# Fitting a minibinder to an AraC effector-binding domain

A binder at this site has to satisfy a chemically mixed surface. Aromatic rings and prolines offer greasy contact, but they lie among charged side chains, amides and exposed backbone that need polar partners once water is displaced. The surface belongs to an AraC effector-binding domain-containing protein from Paenibacillus, and the binder was a 65-residue, three-helix miniprotein. All structures and binding outcomes here were computed rather than measured.

Target sequence: MNWRIEQREAFEVFGIERNFRFDEAGKIPVFWDECRQNGDYEKLFDAAGGARYPDGRGVPLEDGSFVIHAVCGYSDLGDNAYPYLICALKKPDHNTTGFKVVQIPKATWAVFRSEKTDRIGTEIPILFKQANSEWLPSSGYDHANGPNMEMYYTAPDGNYFEELWIPVKRAS

Starting binder: MIDKIFSYVLNLSMFRLFKLRRKNGGKVDESHIEEILKRLKESGYSDEELEEIAEMLEEYLKKRN

Backbone model:
Amino acid sequence: MNWRIEQREAFEVFGIERNFRFDEAGKIPVFWDECRQNGDYEKLFDAAGGARYPDGRGVPLEDGSFVIHAVCGYSDLGDNAYPYLICALKKPDHNTTGFKVVQIPKATWAVFRSEKTDRIGTEIPILFKQANSEWLPSSGYDHANGPNMEMYYTAPDGNYFEELWIPVKRAS
Amino acid sequence: MIDKIFSYVLNLSMFRLFKLRRKNGGKVDESHIEEILKRLKESGYSDEELEEIAEMLEEYLKKRN
């Protein structure tokens, strides 16, 4: 399992929010599909300064990352509900009108990196299970109060990889 | 291969357990896990899916309490 610890200062994301009860989490992929089909994904991509090749693929950012990511659980909604945001990293020159802006707090992050794949979107499920069932129980860390992040990348060779970011603190 | 739907359920079930732990002074027990599993069963998850979630939640409880 490929993991590392990173300290990060607070930063902002912006995007499209939907709330899910924990027992409704199976509807999150439908939310992604809805955003792709109703034009909201492309509006967010454009607002975040995204560019496309002639064949329609998104141009990765300088660090290889995609423009669009996701965060979940950045506030406590009560009633077992958690906010989920399809989002981009906010920069000062972005026009975020019509999108929700969320501040992600300063945190210590456990970061889990997937194997490279020829298809994006297949690895976050594997990372969630590995982090929660294999790593957290024996790591000496607890999940801190804060959101999880799903991060998507293009590797230099044109394949893809994904990262799961979990806020952590030393277990007491 | 883990289904994308199932992975989100695993993640939010863990968020629920963390929230219950905070409400109970840093402790959780079997009754909290039973509550989570009951809600998931009422939402239509299969017995196989529930067992996998239960194993994850039970392993966390074993290591932390």

In the starting model, the binder's first helix ran along the site, with its Tyr8 hydrogen-bonded to the target's Tyr84 and Glu150. The second helix met the target around Phe22 and Asp23, and the third reached from Lys129 to Asp142. Every change below was made in the binder, and each variant was compared with the current lead, initially the starting design.

## Asp3→Pro + Lys63→Ala + Arg64→Leu

Asp3, in the binder's opening loop, grazed the target's Pro125. In the third helix, Lys63 rested on target Pro137, while Arg64 formed a salt bridge with target Asp142 and hydrogen-bonded to the backbone of Leu136 and Tyr141. With these changes, the binder was predicted to bind far less readily.

The variant had no reliable pose and was dropped. Leucine cannot supply arginine's side-chain hydrogen bonds, a plausible cost, but no single change could be blamed.

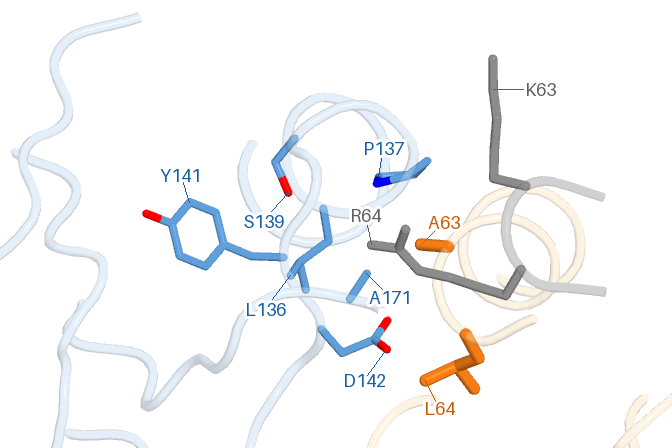
Arg64→Leu and Lys63→Ala, laid onto the earlier pose near target Leu136, Pro137, Tyr141 and Asp142, with old side chains gray, new ones orange and target residues blue. Throughout, dashed lines are the polar contacts of just the one model drawn; the text counts only contacts that most of the models share.

## Ser13→Arg + Arg16→Pro + Tyr45→Trp

In the first helix, Ser13 brushed the target's Phe22, and Arg16 contacted Phe22 and hydrogen-bonded with Asn80 and Tyr82. Tyr45, in a loop, skimmed target Asp23 and Gly26. When these changes were introduced, predicted binding weakened greatly.

Again no dependable pose emerged, and the starting design stayed. Proline disrupts helices, which made it a suspect, though it was not tested alone.

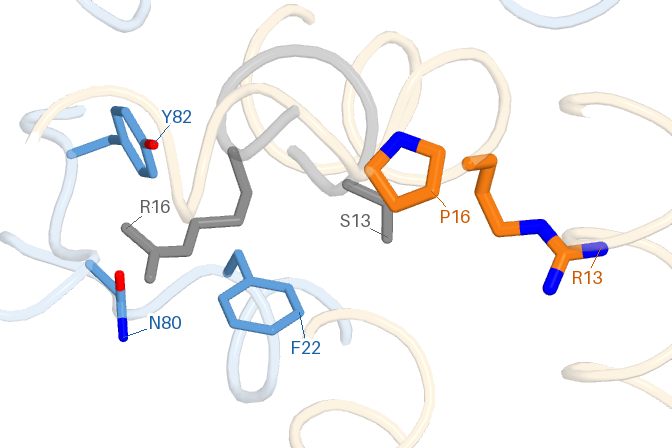
Arg16→Pro and Ser13→Arg, laid onto the earlier pose beside target Phe22, Asn80 and Tyr82.

## Phe15→Met

Phe15, in the first helix, sat against the target's Cys72, Gly73, Tyr82, His143 and Asn148, and shared a backbone hydrogen bond with Tyr82. With methionine there, modelled binding rose sharply.

Met15 kept only the Tyr82 interactions, but other binder residues found partners: Asn11 bonded to target Asn132, Arg22 bonded to Asn145, and Phe18 reached Leu136. A slim, flexible side chain may have let the helix settle better than a rigid ring did. This variant became the current lead.

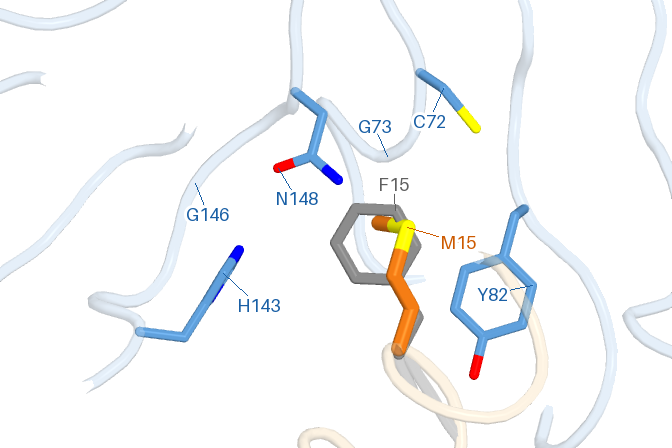
Phe15→Met among target Cys72, Gly73, Tyr82, His143 and Asn148.

## Val9→Met

Val9, also in the first helix, rested on the target's Ala25. Where methionine replaced it, predicted affinity fell steeply.

Met9 hardly reached Ala25, and binder Lys19 and Arg22 lost hydrogen bonds to target Leu77 and Asn145. This close approach between helices seemed to suit a compact side chain, and valine stayed.

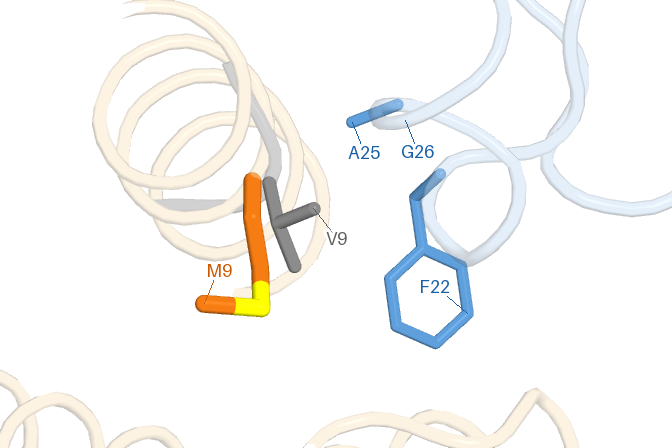
Val9→Met near target Phe22, Ala25 and Gly26.

## Ile5→Leu

Near the start of the first helix, Ile5 lay against the target's Gly26. With leucine, the binder was expected to bind far less avidly.

Leu5 added contact with target Pro29, but binder Lys4 lost Gly121 and Pro125, and Tyr8 lost Phe128. Branching farther from the backbone may have nudged the helix out of place. The change was discarded.

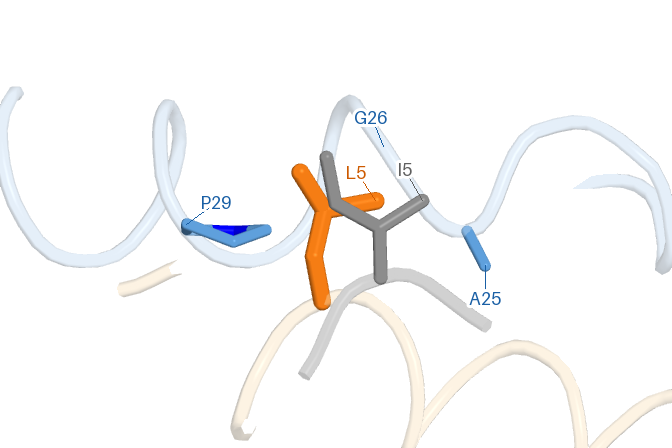
Ile5→Leu beside target Ala25, Gly26 and Pro29.

## Arg16→Phe

In the current lead, Arg16 leaned on the target's Phe22 and shared a backbone hydrogen bond with Tyr82. Given phenylalanine, the binder engaged the target far less readily in the model.

Phe16 touched Phe22 and Asn80, but the Tyr82 bond vanished, as did the bonds from binder Asn11 and Lys19 to target Asn132 and Leu77. A wholly nonpolar ring probably suited this partly polar edge poorly, and it was not kept.

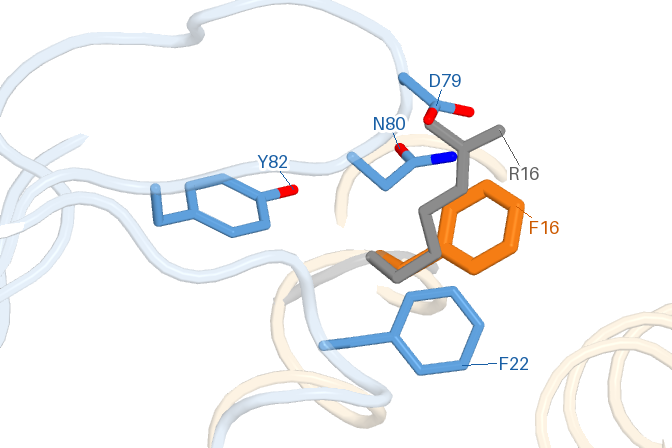
Arg16→Phe near target Phe22, Asp79, Asn80 and Tyr82.

## Asp3→Tyr

Asp3 made only glancing contact with the target's Pro125. When tyrosine was introduced, computed binding weakened drastically.

The ring settled on target Pro125 and Ile126, while binder Met56 and Tyr60 lost Ser133 and Leu136. Accommodating that bulk may have shifted the third helix. The lead was unchanged.

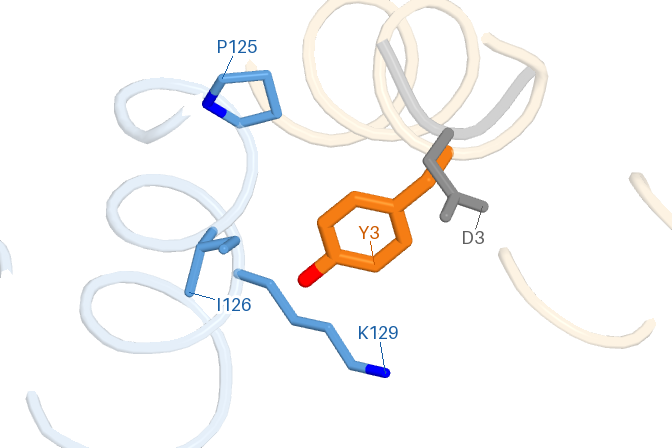
Asp3→Tyr beside target Pro125, Ile126 and Lys129.

## Leu10→Ile

Leu10, in the first helix, lay against the target's Lys129. On trying isoleucine, modelled binding dropped a long way.

Ile10 held no lasting target contact, and binder Lys4, Asn11 and Lys19 lost hydrogen bonds. Isoleucine branches close to the backbone and apparently could not reproduce leucine's fit, so leucine stayed.

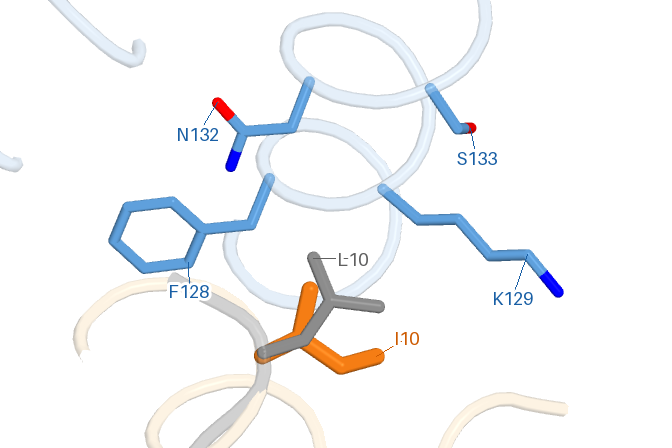
Leu10→Ile near target Phe128, Lys129, Asn132 and Ser133.

## Ser7→Ile

Ser7, in the same helix, nestled against the target's Pro125 and Phe128. Where isoleucine took its place, predicted affinity fell heavily.

Ile7 retained only Pro125, and neighboring binder Tyr8 lost both its Tyr84 hydrogen bond and its Phe128 contact. Although the surroundings were greasy, the larger side chain likely wedged the helix away. The variant was set aside.

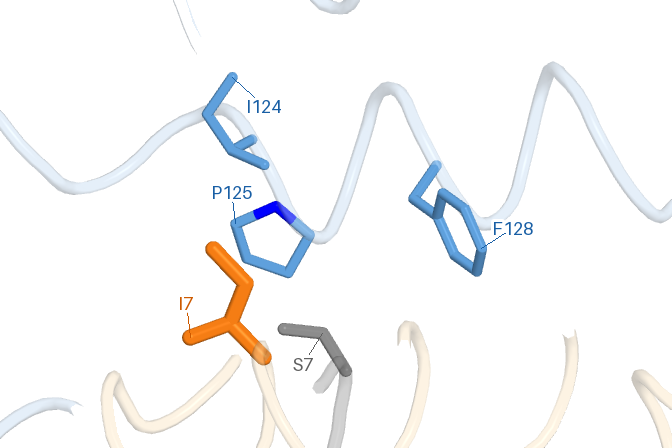
Ser7→Ile beside target Ile124, Pro125 and Phe128.

## Leu10→Met

This variant also replaced the leucine lying against target Lys129. With methionine, the binder was expected to bind less avidly.

Met10 merely skimmed target Ser133, and binder Tyr60 lost Leu136 and its hydrogen bond to Asp142. The penalty was milder than isoleucine's, but both results suggested that leucine's shape mattered beyond its greasiness. It was retained.

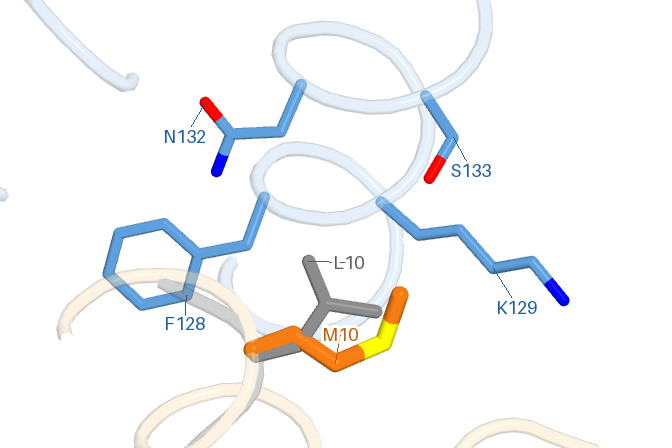
Leu10→Met near target Phe128, Lys129, Asn132 and Ser133.

## Ser43→Lys

In the second helix, Ser43 touched and hydrogen-bonded to the target's Asp23. Carrying lysine instead, the binder was predicted to bind less readily.

Lys43 still touched Asp23 and formed a salt bridge with target Glu24. However, the serine's hydrogen bond was gone, along with those from binder Tyr45 to Asp23 and Tyr60 to Asp142. The new charge pair apparently could not repay those losses, and serine stayed.

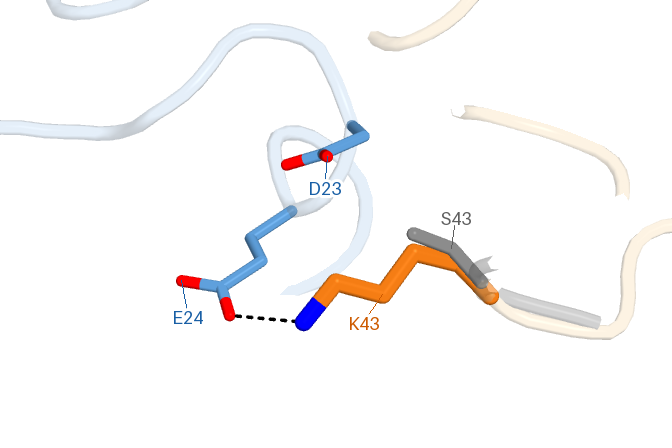
Ser43→Lys beside target Asp23 and Glu24.

## Asp3→Thr

Here the aspartate at the fringe of target Pro125 became threonine. Once it was introduced, predicted binding weakened severely.

Thr3 was just as peripheral, yet binder Lys4 lost Gly121 and Pro125, and Ser7 lost Phe128. The residue's own contacts did not explain this, though its branching may have altered the start of the helix. The change was not kept.

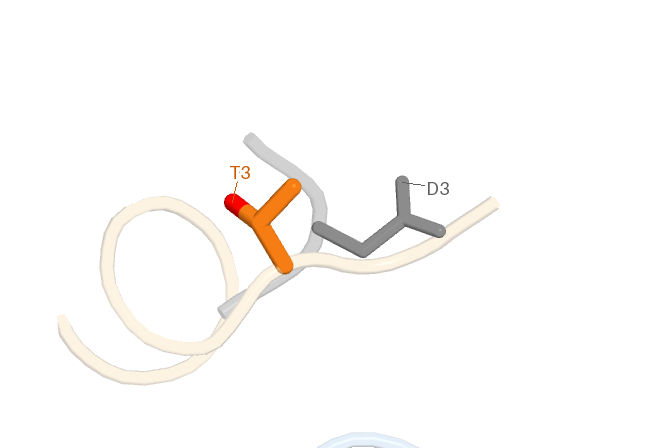
Asp3→Thr, with no target residue close enough to be drawn.

## Met56→His

Met56, in the third helix, lay across the target's Asn132 and Ser133. With histidine there, modelled binding dropped.

His56 hydrogen-bonded to Ser133 but left Asn132. Binder Glu52 lost its salt bridge with target Lys129, and Arg16 and Lys19 lost hydrogen bonds. A flexible chain may have spanned this patch better than a ring, and the lead kept methionine.

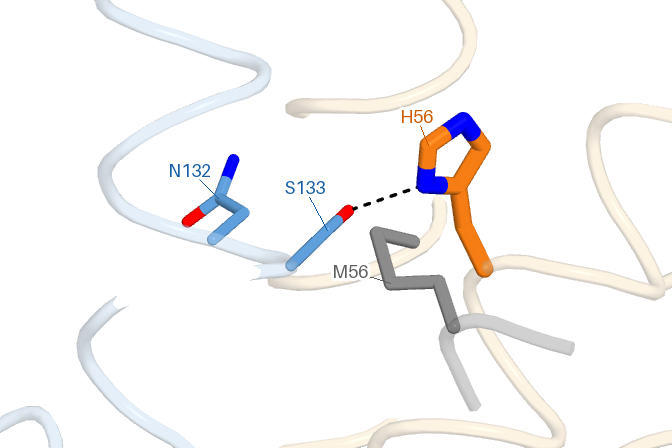
Met56→His against target Asn132 and Ser133.

## Arg64→His

In the current lead, Arg64 bonded to the backbone of target Leu136 and Tyr141 and touched Asp142, without the starting salt bridge. Where histidine replaced it, predicted affinity climbed.

His64 preserved those interactions, while binder Phe18 and Tyr60 lost touch with Leu136. The contacts offered no clear reason for the gain, although a less flexible side chain might make the same bonds at lower entropic cost. This became the current lead, carrying Met15 and His64.

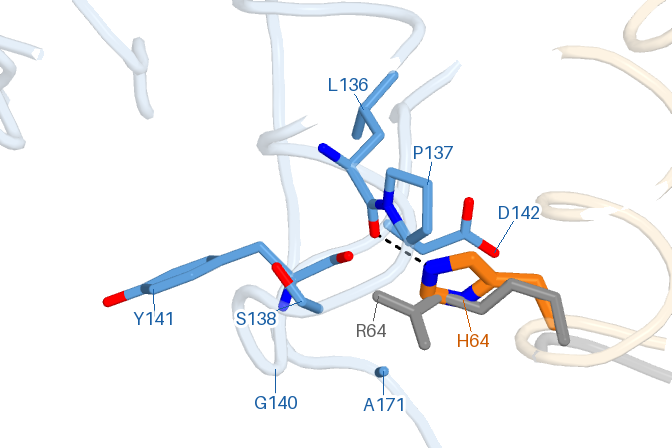
Arg64→His near target Leu136, Pro137, Tyr141 and Asp142.

## Phe18→Ile

Phe18, late in the first helix, rested on the target's His143. With isoleucine, the binder was expected to bind much less avidly.

Ile18 still touched His143, but binder Met15 lost the Cys72 contact it had in this lead, and Lys19 and His64 lost bonds to the backbone of target Ala81 and Leu136. The broad ring probably helped position its neighbors, and it stayed.

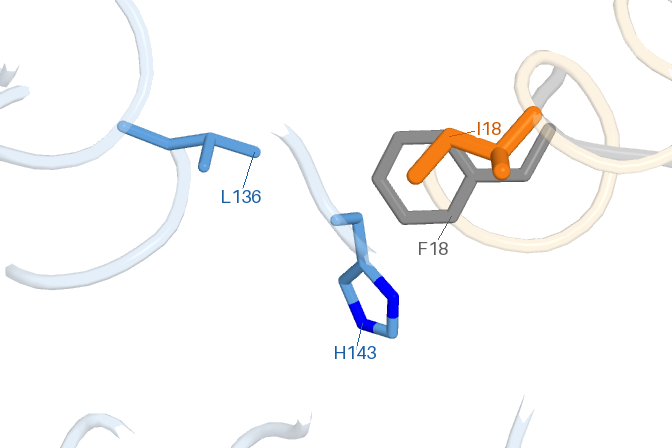
Phe18→Ile beside target Leu136 and His143.

## Arg39→Ile

Arg39, in the second helix, touched the target's Phe22 and sat near the like charge of target Arg21. Given isoleucine, the binder was predicted to bind about as before.

Ile39 contacted Phe22 and Asp23, and the charge pairing with Arg21 was gone. Either side chain apparently offered enough hydrocarbon for Phe22, and the lead kept arginine.

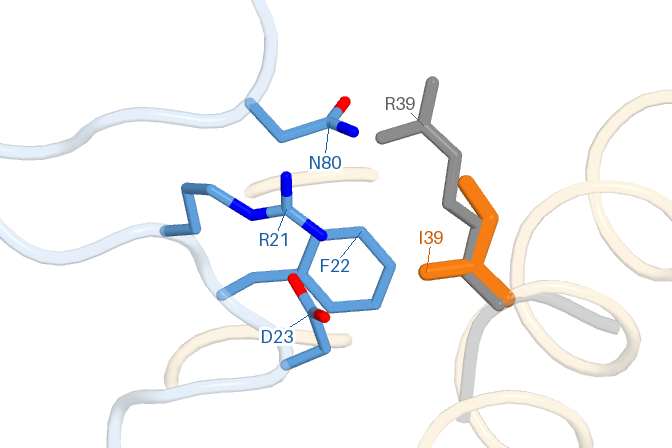
Arg39→Ile near target Arg21, Phe22, Asp23 and Asn80.

## Asp3→Ser + Ile5→Ala + Arg16→His

Asp3 grazed the target's Pro125, and Ile5 lay on Gly26. In this lead, Arg16 touched target Phe22 and Asn80 and hydrogen-bonded with Asn80 and Tyr82. When these changes were introduced together, computed binding improved.

Ser3 and Ala5 kept their predecessors' contacts. His16 gave up the Asn80 bond but retained the backbone bond with Tyr82, and added packing and another hydrogen bond there. Binder Leu12 reached target Cys72, and Arg22 formed a salt bridge with Asp76. A polar ring could plausibly do what phenylalanine could not, but no change could be credited individually. All three were carried forward.

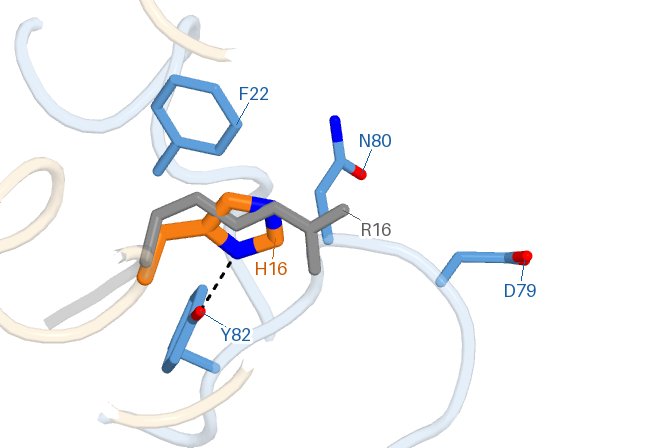
Arg16→His among target Phe22, Asp79, Asn80 and Tyr82.

## What the predictions favor at this site

The best design combined Asp3→Ser + Ile5→Ala + Phe15→Met + Arg16→His + Arg64→His. It had a confidently modelled interface and was predicted to bind far better than the start.

Final binder: MISKAFSYVLNLSMMHLFKLRRKNGGKVDESHIEEILKRLKESGYSDEELEEIAEMLEEYLKKHN

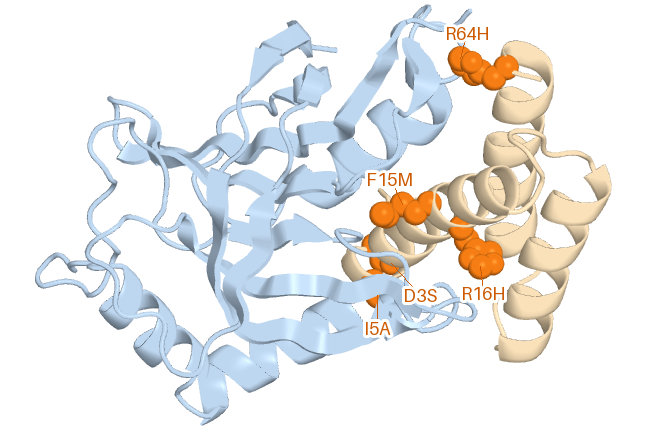
The whole final complex, with the target pale blue, the binder pale orange and side chains that differ from the start as orange spheres.

The predictions favor a closely seated first helix. Its Tyr8, never varied, bonded to target Tyr84 and Glu150, while Asn11 bonded to Asn132 and Asn148 and Leu12 covered Phe22 and Tyr82. Around them, the binder did best with small Ser7, compact Val9, leucine at 10, flexible methionine at 15 and an aromatic ring at 18. Position 16 appeared to need a hydrogen-bonding side chain near target Asn80 and Tyr82. Serine at 3 and alanine at 5 were supported only in combination with His16.

On the other helices, the models favor serine at 43 for target Asp23, methionine at 56 across Asn132 and Ser133, and histidine at 64 for the backbone of Leu136 and Tyr141. Position 39 tolerated arginine or isoleucine.

They argue against extra bulk at 3, 7 and 9, and against assuming that similar residues are interchangeable: swapping leucine and isoleucine was costly at both 5 and 10. Nor was a new salt bridge enough, since Arg64 regained its pairing with target Asp142 in many variants predicted to bind worse. A local gain was seldom favored when it came with lost hydrogen bonds and packing along the rest of the interface.